Reading the interface of a nanobody designed against a bacterial GTP-binding protein

The target, a GTP-binding protein from Gammaproteobacteria, or possibly one domain of it: MYGARHDLTEEFPEFARTIHTLKSSNTDFSRLLYEYDGTDKKIYGIEQMMQPVSDAYIGELKKRRLALKDRLFAILRNQH

The starting binder, a nanobody: EVQLVESGGGLVQAGGSLRLSCVASGIDFSNDDLAWYRQPPGNERDWVATITTVGAYYADSVKGRFTVSRDNAKNTLYLQMNSLEPEDTATYYCWDFDNNIWGQGTLVTVSS

The two are predicted to dock like this:
Amino acid sequence: MYGARHDLTEEFPEFARTIHTLKSSNTDFSRLLYEYDGTDKKIYGIEQMMQPVSDAYIGELKKRRLALKDRLFAILRNQH
Amino acid sequence: EVQLVESGGGLVQAGGSLRLSCVASGIDFSNDDLAWYRQPPGNERDWVATITTVGAYYADSVKGRFTVSRDNAKNTLYLQMNSLEPEDTATYYCWDFDNNIWGQGTLVTVSS
């Protein structure tokens, strides 16, 4: 049971309209955003439920999330 | 319907080996992060091993004895358990981090 979505629009509120548009119009952006949200939900679930995992695995997930966020931001910047 | 079904559990003497399987149906988990957990009798569920597309991770208590692997063509996750000890006795569960699904479990009993 997740609360409200903490999607990319909370990280980059100045791009909220652009994010909304790209979700429906850019297949690569939509796929990356789906992967970003999925990775973030895995981290959230592990930490909220105190599900035991190795420190190395949670670290790997955090690296994936950051890499996806950087790629999404690069797309957002290039819309201008 | 999405299911994970474990098999391969049983009774084995200390020092023995077993290979557990977890077959997915209703989904393709080839690119998912997957894990084995175990629940010893009367205890909480403990993490055993995780496999991702980039590597595998193990609890200290099983390193060097257990190997996690997958066969994507068969949509199956494996746990090879060697040098089994009585403290490895537990119900073993398959978990999919991407779909948040548990299997039903397979019982492993290691006798001394």
């Amino acid at each position: 049971m997740y609360g409200a979505r903490h999607d990319l629009t909370e990280e980059f509120p100045e791009f909220a309209r652009t994010i909304h548009t790209l979700k429906s119009s850019n297949t690569d952006f939509s796929r990356l955003l789906y992967e970003y949200d999925g990775t973030d939900k895995k981290i959230y679930g592990i930490e909220q439920m105190m599900q035991p995992v190795s420190d190395a695995y949670i670290g790997e997930l955090k690296k994936r999330r950051l890499a996806l966020k950087d790629r999404l931001f690069a797309i957002l910047r290039n819309q201008h | 319907e999405v299911q994970l079904v474990e098999s391969g559990g049983g009774l084995v003497q200390a020092g023995g080996s077993l290979r557990l399987s977890c077959v997915a149906s209703g989904i393709d988990f080839s690119n998912d992060d997957l894990a084995w957990y175990r629940q010893p009798p009367g205890n909480e569920r403990d993490w055993v091993a995780t496999i991702t597309t980039v590597g595998a991770y193990y609890a200290d208590s099983v390193k060097g004895r257990f190997t996690v692997s997958r066969d994507n063509a068969k949509n199956t996750l494996y746990l090879q358990m060697n040098s089994l000890e009585p403290e490895d006795t537990a119900t073993y569960y398959c978990w999919d981090f991407d779909n948040n699904i548990w299997g039903q479990g397979t019982l492993v009993t290691v006798s001394s």

The site comprises a target loop, Gln51 to Ser54, and the helices on either side. Numbering is sequential along each chain and follows no antibody scheme. Every structure and binding effect described here is predicted by computation, and none is measured.

At the start, the binder's framework residues Tyr37 and Trp47 cover the loop. In CDR3, Phe97 rests against target Lys42, Ile46, Val53 and Tyr57, while Asp98 forms a salt bridge with that lysine. Asp33 in CDR1 pairs with target Lys42 and Arg64 and hydrogen-bonds to target Tyr57. In CDR2, Thr52 touches the same tyrosine, Val54 meets target Glu60, and the binder's own Tyr57 lies against target Ala56 and Tyr57.

Each step mutates the parent, the best binder so far. Mutations carry forward only where stated.

Q: What does valine in place of binder Tyr57 do?

A: Computed binding goes down sharply. The tyrosine lies against target Ala56 and Tyr57, whereas the variant cannot be placed reliably. Short, branched valine probably cannot cover the same surface.

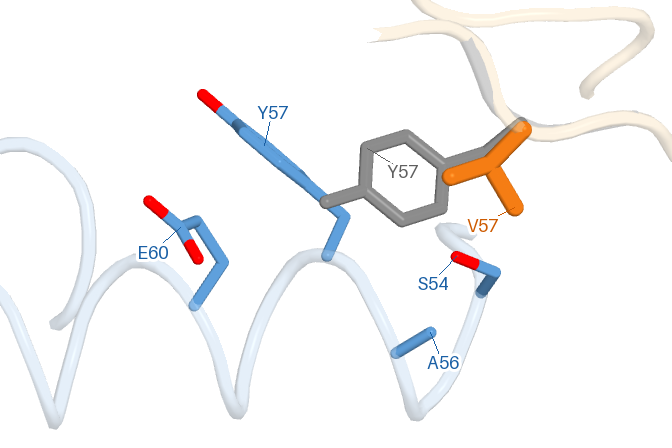
Valine (orange) replaces binder Tyr57 (gray), overlaid on the parent's pose beside target Ser54, Ala56, Tyr57 and Glu60 (blue). These views use one predicted model apiece and draw its polar contacts as dashes; a bond that most other predictions lack is treated as absent in the text.

Q: What about lysine in place of binder Tyr57?

A: This is predicted to impair binding severely, and no dependable pose emerges. Lysine has more reach than valine, but a flexible, charged chain seems a poor substitute for a flat ring.

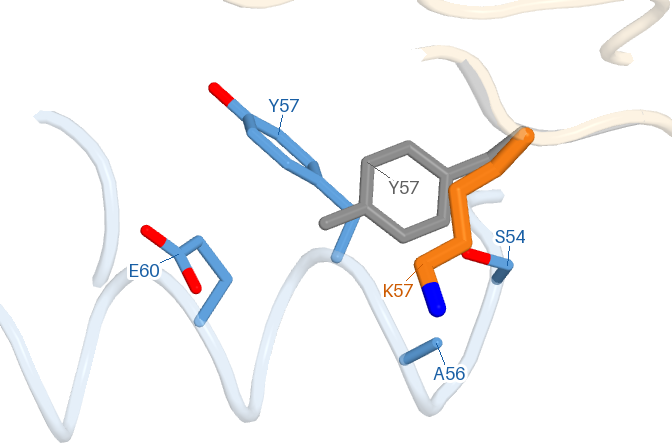
Lysine in place of binder Tyr57, overlaid on the parent's pose near target Ala56, Tyr57 and Glu60.

Q: And arginine in place of binder Tyr57?

A: It is expected to hurt greatly, again leaving the pose uncertain. Arginine's flat end can stack on aromatic rings, so flatness alone appears insufficient here.

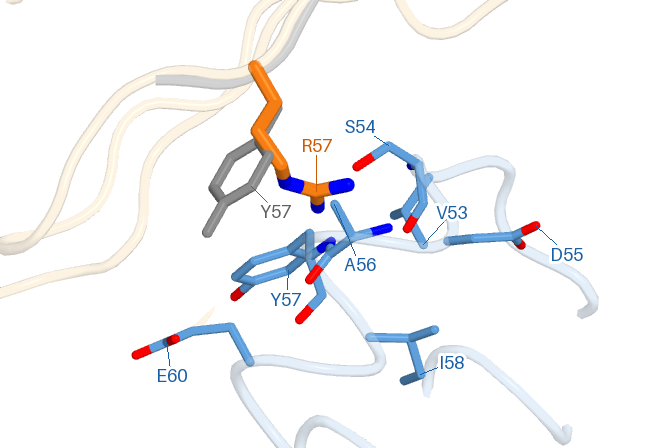
Arginine in place of binder Tyr57, overlaid on the parent's pose along target Val53 to Ile58 and Glu60.

Q: What follows from tyrosine in place of Asp33 and proline in place of Tyr57 in the binder?

A: The pair is computed to be highly unfavorable, with no trustworthy pose. Tyrosine lacks the charge that pairs with target Lys42 and Arg64, while proline removes an aromatic ring and constrains the backbone. Either could be responsible.

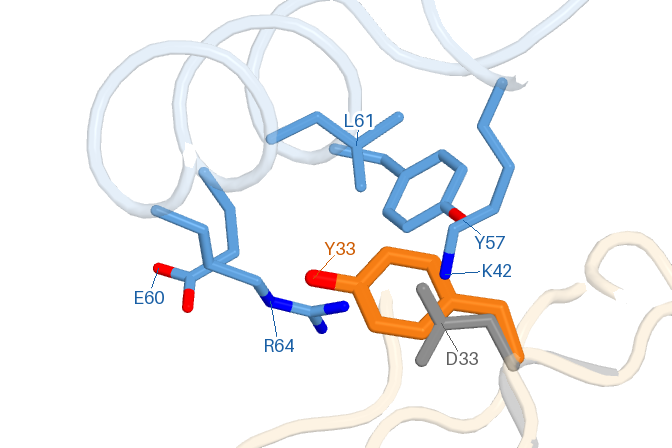
Tyrosine in place of binder Asp33, overlaid on the parent's pose near target Lys42, Tyr57 and Arg64.

Q: How does the binder fare with lysine in place of Gly55 and glutamine in place of Asn100?

A: Computed binding goes up sharply, and both mutations enter the parent. Neither old residue has a steady target contact, nor does the new Lys55. Gln100, however, hydrogen-bonds to the backbone of target Lys41, plausibly because its extra methylene lets the amide reach. Elsewhere, binder Trp95 settles against target Gln51, and binder Asp33 loses its salt bridge to target Arg64. The new hydrogen bond is an attractive explanation, but this step cannot credit either mutation alone.

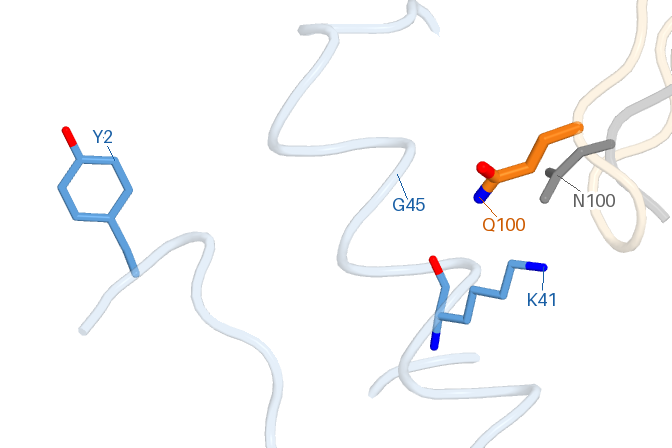
Glutamine in place of binder Asn100, with target Tyr2, Lys41 and Gly45.

Q: What does methionine in place of binder Thr50 do?

A: It is predicted to stabilize the complex, and it joins Lys55 and Gln100 in the parent. Threonine touches only target Tyr57, while methionine also reaches target Val53 and Ser54. Its long, flexible, nonpolar chain seems suited to the space between helix and loop. Binder Asp46 also gains contact with target Pro52.

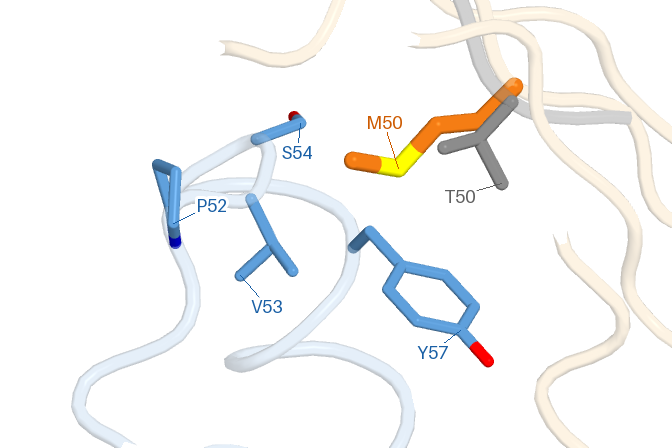
Methionine in place of binder Thr50, with target Pro52, Val53, Ser54 and Tyr57.

Q: What about leucine in place of binder Asp33?

A: Computed binding falls steeply, and the pose becomes uncertain. Leucine roughly resembles aspartate in shape but can form neither the salt bridge to target Lys42 nor the hydrogen bond to target Tyr57, which suggests that the carboxylate matters.

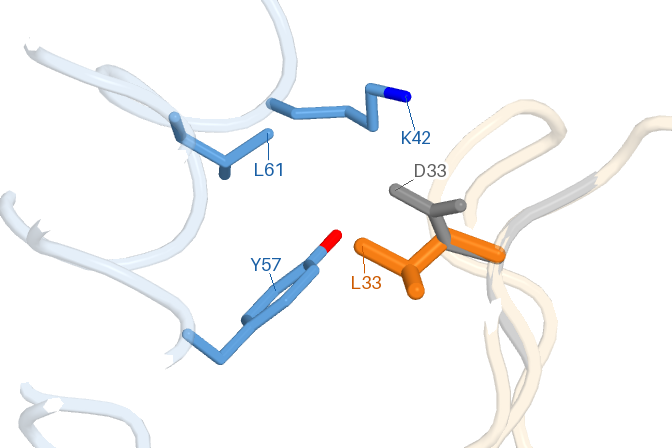
Leucine in place of binder Asp33, overlaid on the parent's pose near target Lys42, Tyr57 and Leu61.

Q: What happens with tyrosine in place of Phe97 and asparagine in place of Asp98 in the binder?

A: Together they are predicted to destabilize the complex greatly, and no reliable pose is found. One adds a hydroxyl to the ring beside target Ile46 and Val53, and the other removes a charge paired with target Lys42. Both could contribute.

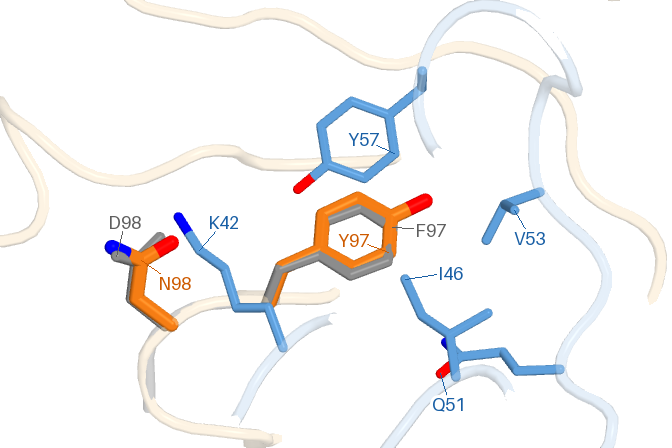
Tyrosine and asparagine in place of binder Phe97 and Asp98, overlaid on the parent's pose near target Lys42, Ile46, Val53 and Tyr57.

Q: How does the binder fare with aspartate in place of Tyr57 and tryptophan in place of Phe97?

A: This is expected to hurt badly, and the variant has no convincing placement. Aspartate puts a charge where the parent's ring covers target Ser54, Ala56 and Tyr57. Tryptophan may be too bulky for phenylalanine's niche, though its own effect is not isolated.

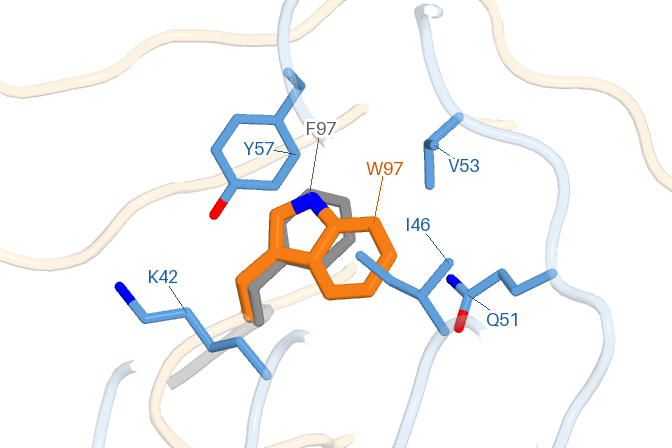
Tryptophan in place of binder Phe97, with target Lys42, Ile46, Val53 and Tyr57.

Q: What does tyrosine in place of binder Phe97 do alone?

A: It is computed to be strongly unfavorable. The ring still meets target Lys42, Ile46, Val53 and Tyr57, so the contacts do not explain the loss. One possibility is the cost of burying a hydroxyl in largely nonpolar surroundings.

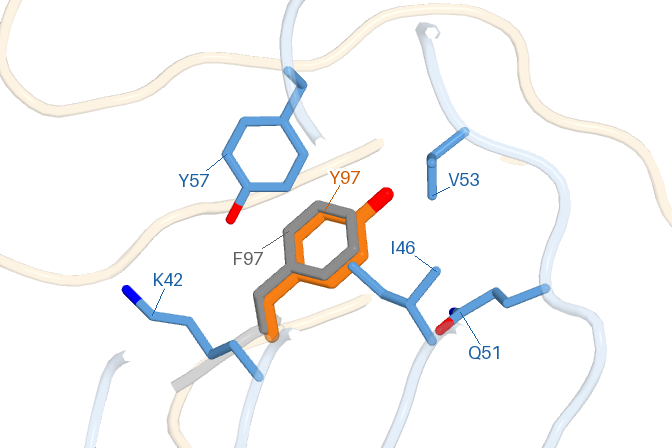
Tyrosine in place of binder Phe97, with target Lys42, Ile46, Val53 and Tyr57.

Q: What follows from glutamate in place of Asp33 and threonine in place of Tyr57 in the binder?

A: Computed binding goes far down. Glutamate keeps aspartate's contacts and adds a salt bridge to target Arg64, but threonine has no lasting hold on the target. The framework also loosens: binder Asp46 leaves target Pro52, and binder Trp47 leaves target Pro52 and Val53. Given the earlier single mutations, the missing tyrosine is the likelier cause.

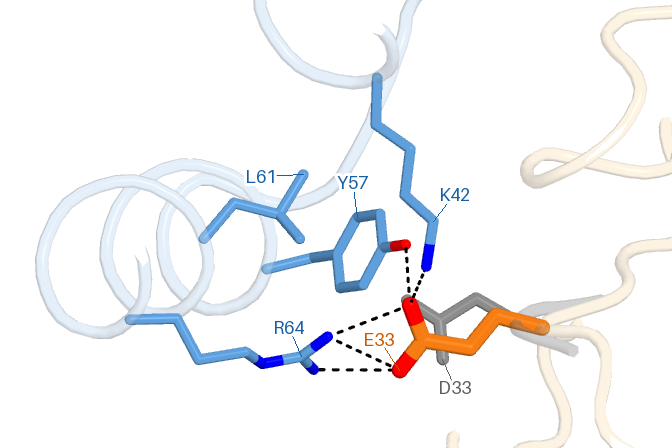
Glutamate in place of binder Asp33, with target Lys42, Tyr57, Leu61 and Arg64.

Q: What about arginine in place of binder Ala56?

A: Computed binding is essentially unchanged, and the parent keeps alanine. Neither side chain steadily touches the target, which probably explains why the added size and charge are tolerated.

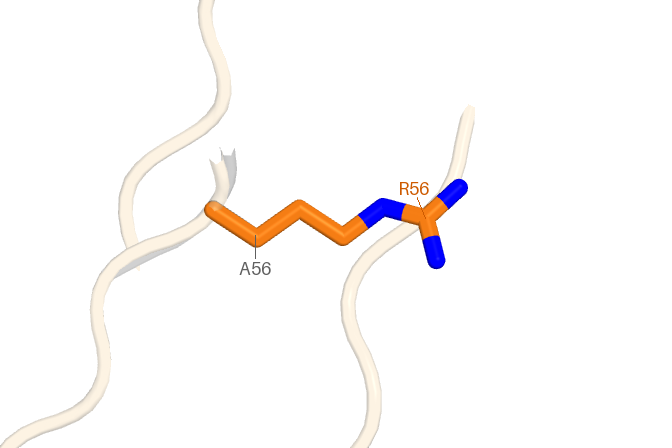
Arginine in place of binder Ala56, with no target residue near enough to draw.

Q: What happens with leucine in place of Trp95 and glycine in place of Phe97 in the binder?

A: The pair is predicted to impair binding severely and leaves the pose unresolved. Leucine shrinks the side chain that meets target Gln51. Glycine removes the ring beside target Ile46 and Val53, probably leaving a cavity and a floppier CDR3.

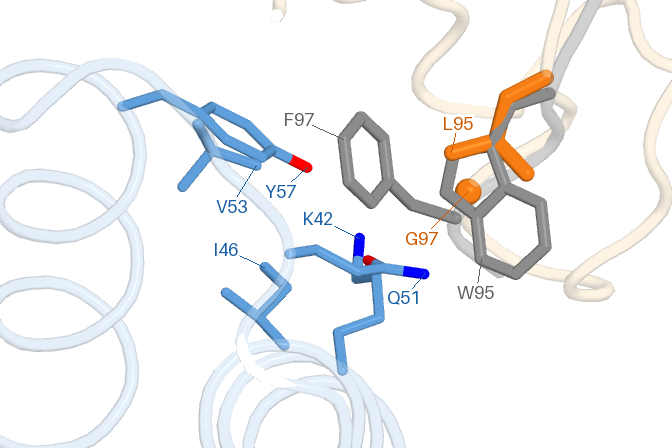
Leucine and glycine in place of binder Trp95 and Phe97, with target Lys42, Ile46, Gln51, Val53 and Tyr57.

Q: And methionine in place of Tyr57 with asparagine in place of Trp95 in the binder?

A: A large destabilization is predicted, without a dependable pose. The binder gives up aromatic surface facing target Ser54, Ala56 and Tyr57 at one position and target Gln51 at the other. Their shares in the loss cannot be separated.

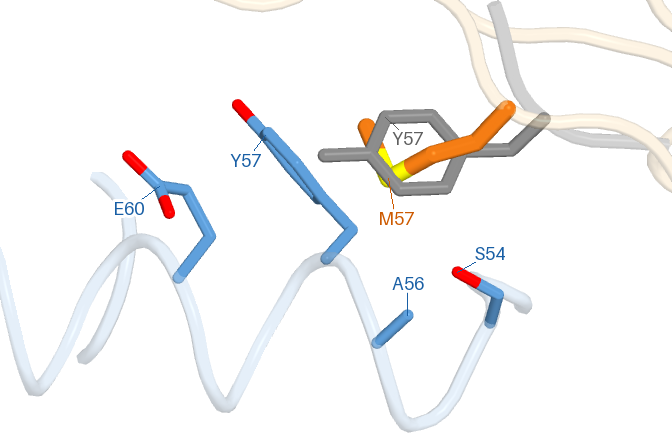
Methionine in place of binder Tyr57, with target Ser54, Ala56, Tyr57 and Glu60.

Q: What does leucine in place of binder Met50 do?

A: Computed binding goes down. Leucine keeps contact with target Tyr57 but misses target Val53 and Ser54, and binder Asp46 loses target Pro52. This echoes the original threonine, suggesting that the position needs reach as well as nonpolar character.

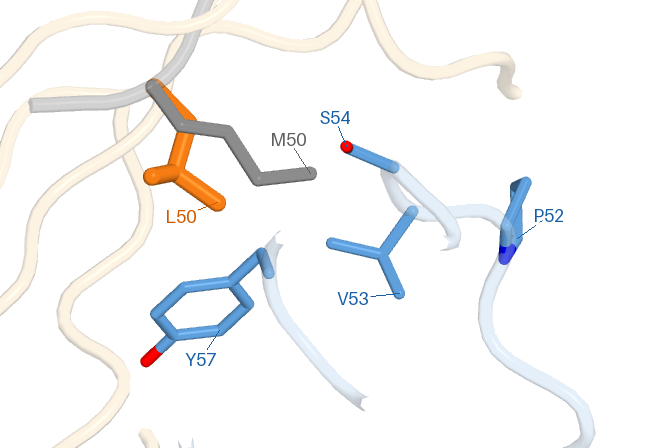
Leucine in place of binder Met50, with target Pro52, Val53, Ser54 and Tyr57.

Q: How does the binder fare with tryptophan in place of Asp33 and leucine in place of Gln100?

A: The combination is expected to hurt greatly, and its placement is uncertain. Tryptophan cannot form a salt bridge with target Lys42, and leucine's side chain cannot hydrogen-bond to the backbone of target Lys41. Losing either polar link may contribute.

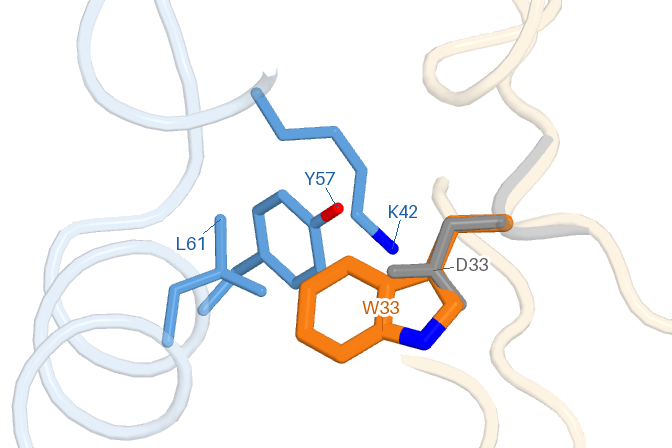
Tryptophan in place of binder Asp33, overlaid on the parent's pose near target Lys42, Tyr57 and Leu61.

Q: What follows from aspartate in place of Thr52 and glutamine in place of Tyr57 in the binder?

A: This is computed to be very unfavorable. Threonine rests on target Tyr57, whereas aspartate sits near target Glu60, where like charges probably repel. Glutamine hydrogen-bonds to target Ser54 but lacks the ring's broad packing. The new bond apparently cannot offset these combined costs.

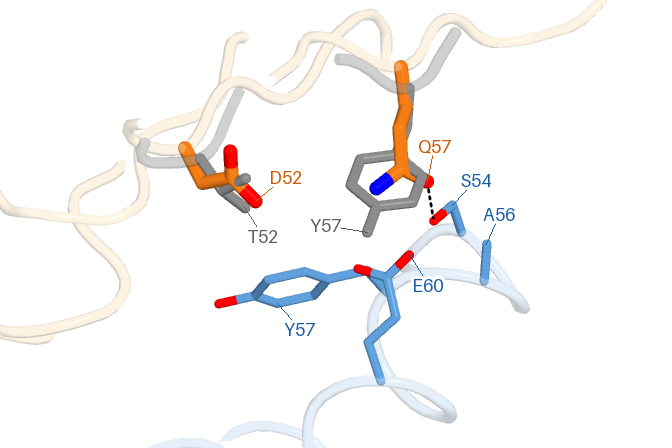
Aspartate and glutamine in place of binder Thr52 and Tyr57, with target Ser54, Ala56, Tyr57 and Glu60.

Q: What happens with tyrosine in place of Asp98 and arginine in place of Gln100 in the binder?

A: They are predicted to impair binding. Tyrosine touches target Gly38 and makes a backbone hydrogen bond with target Lys41, but the salt bridge to target Lys42 is gone. Arginine only grazes target Lys41 and Gly45, losing glutamine's hydrogen bond. A more positive CDR3 plausibly suits these lysines less well.

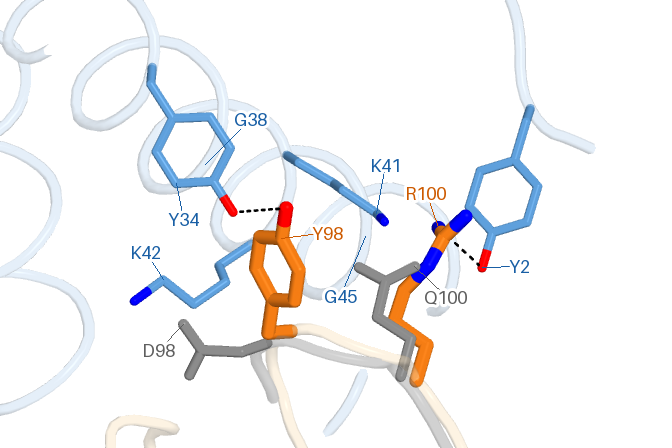
Tyrosine and arginine in place of binder Asp98 and Gln100, with target Gly38, Lys41, Lys42 and Gly45.

The best design overall has methionine in place of Thr50, lysine in place of Gly55 and glutamine in place of Asn100. Its computed binding is far better than that of the starting design, and its interface is predicted with confidence.

Its sequence: EVQLVESGGGLVQAGGSLRLSCVASGIDFSNDDLAWYRQPPGNERDWVAMITTVKAYYADSVKGRFTVSRDNAKNTLYLQMNSLEPEDTATYYCWDFDNQIWGQGTLVTVSS

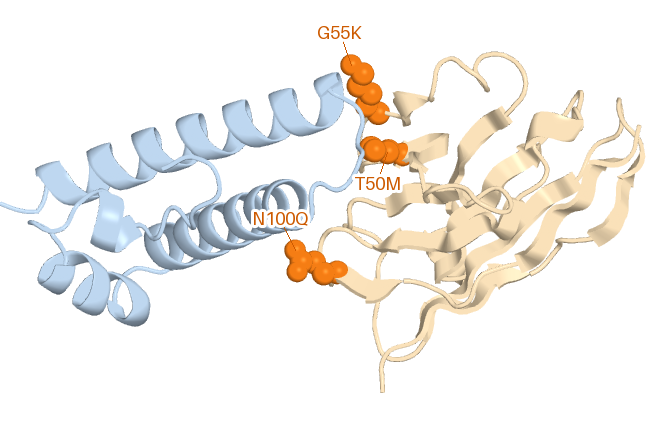
The whole final complex, with the target pale blue, the binder pale orange and the side chains that differ from the start as orange spheres.

What this target wants, according to the predictions, is aromatic packing bordered by well-placed polar groups. They favor binder Phe97 against target Lys42, Ile46, Val53 and Tyr57, and binder Tyr57 over target Ser54, Ala56 and Tyr57. At binder position 50 they favor methionine, which spans helix and loop. Binder Tyr37, Asp46, Trp47 and Trp95 also cover the loop, though none is tested alone.

Around the target's lysines, the predictions favor acidic side chains at binder positions 33 and 98, facing target Lys42, and glutamine at 100, reaching the backbone of target Lys41. The evidence for 98 and 100 comes only from paired mutations, and binder Lys55 may share in the gain despite having no steady contact.

The predictions argue against replacing the binder's Tyr57, adding a hydroxyl to its Phe97, putting a shorter, branched residue at 50 or removing the charge at 33. More tentatively, they disfavor an acid near target Glu60 and added positive charge beside target Lys41 and Lys42.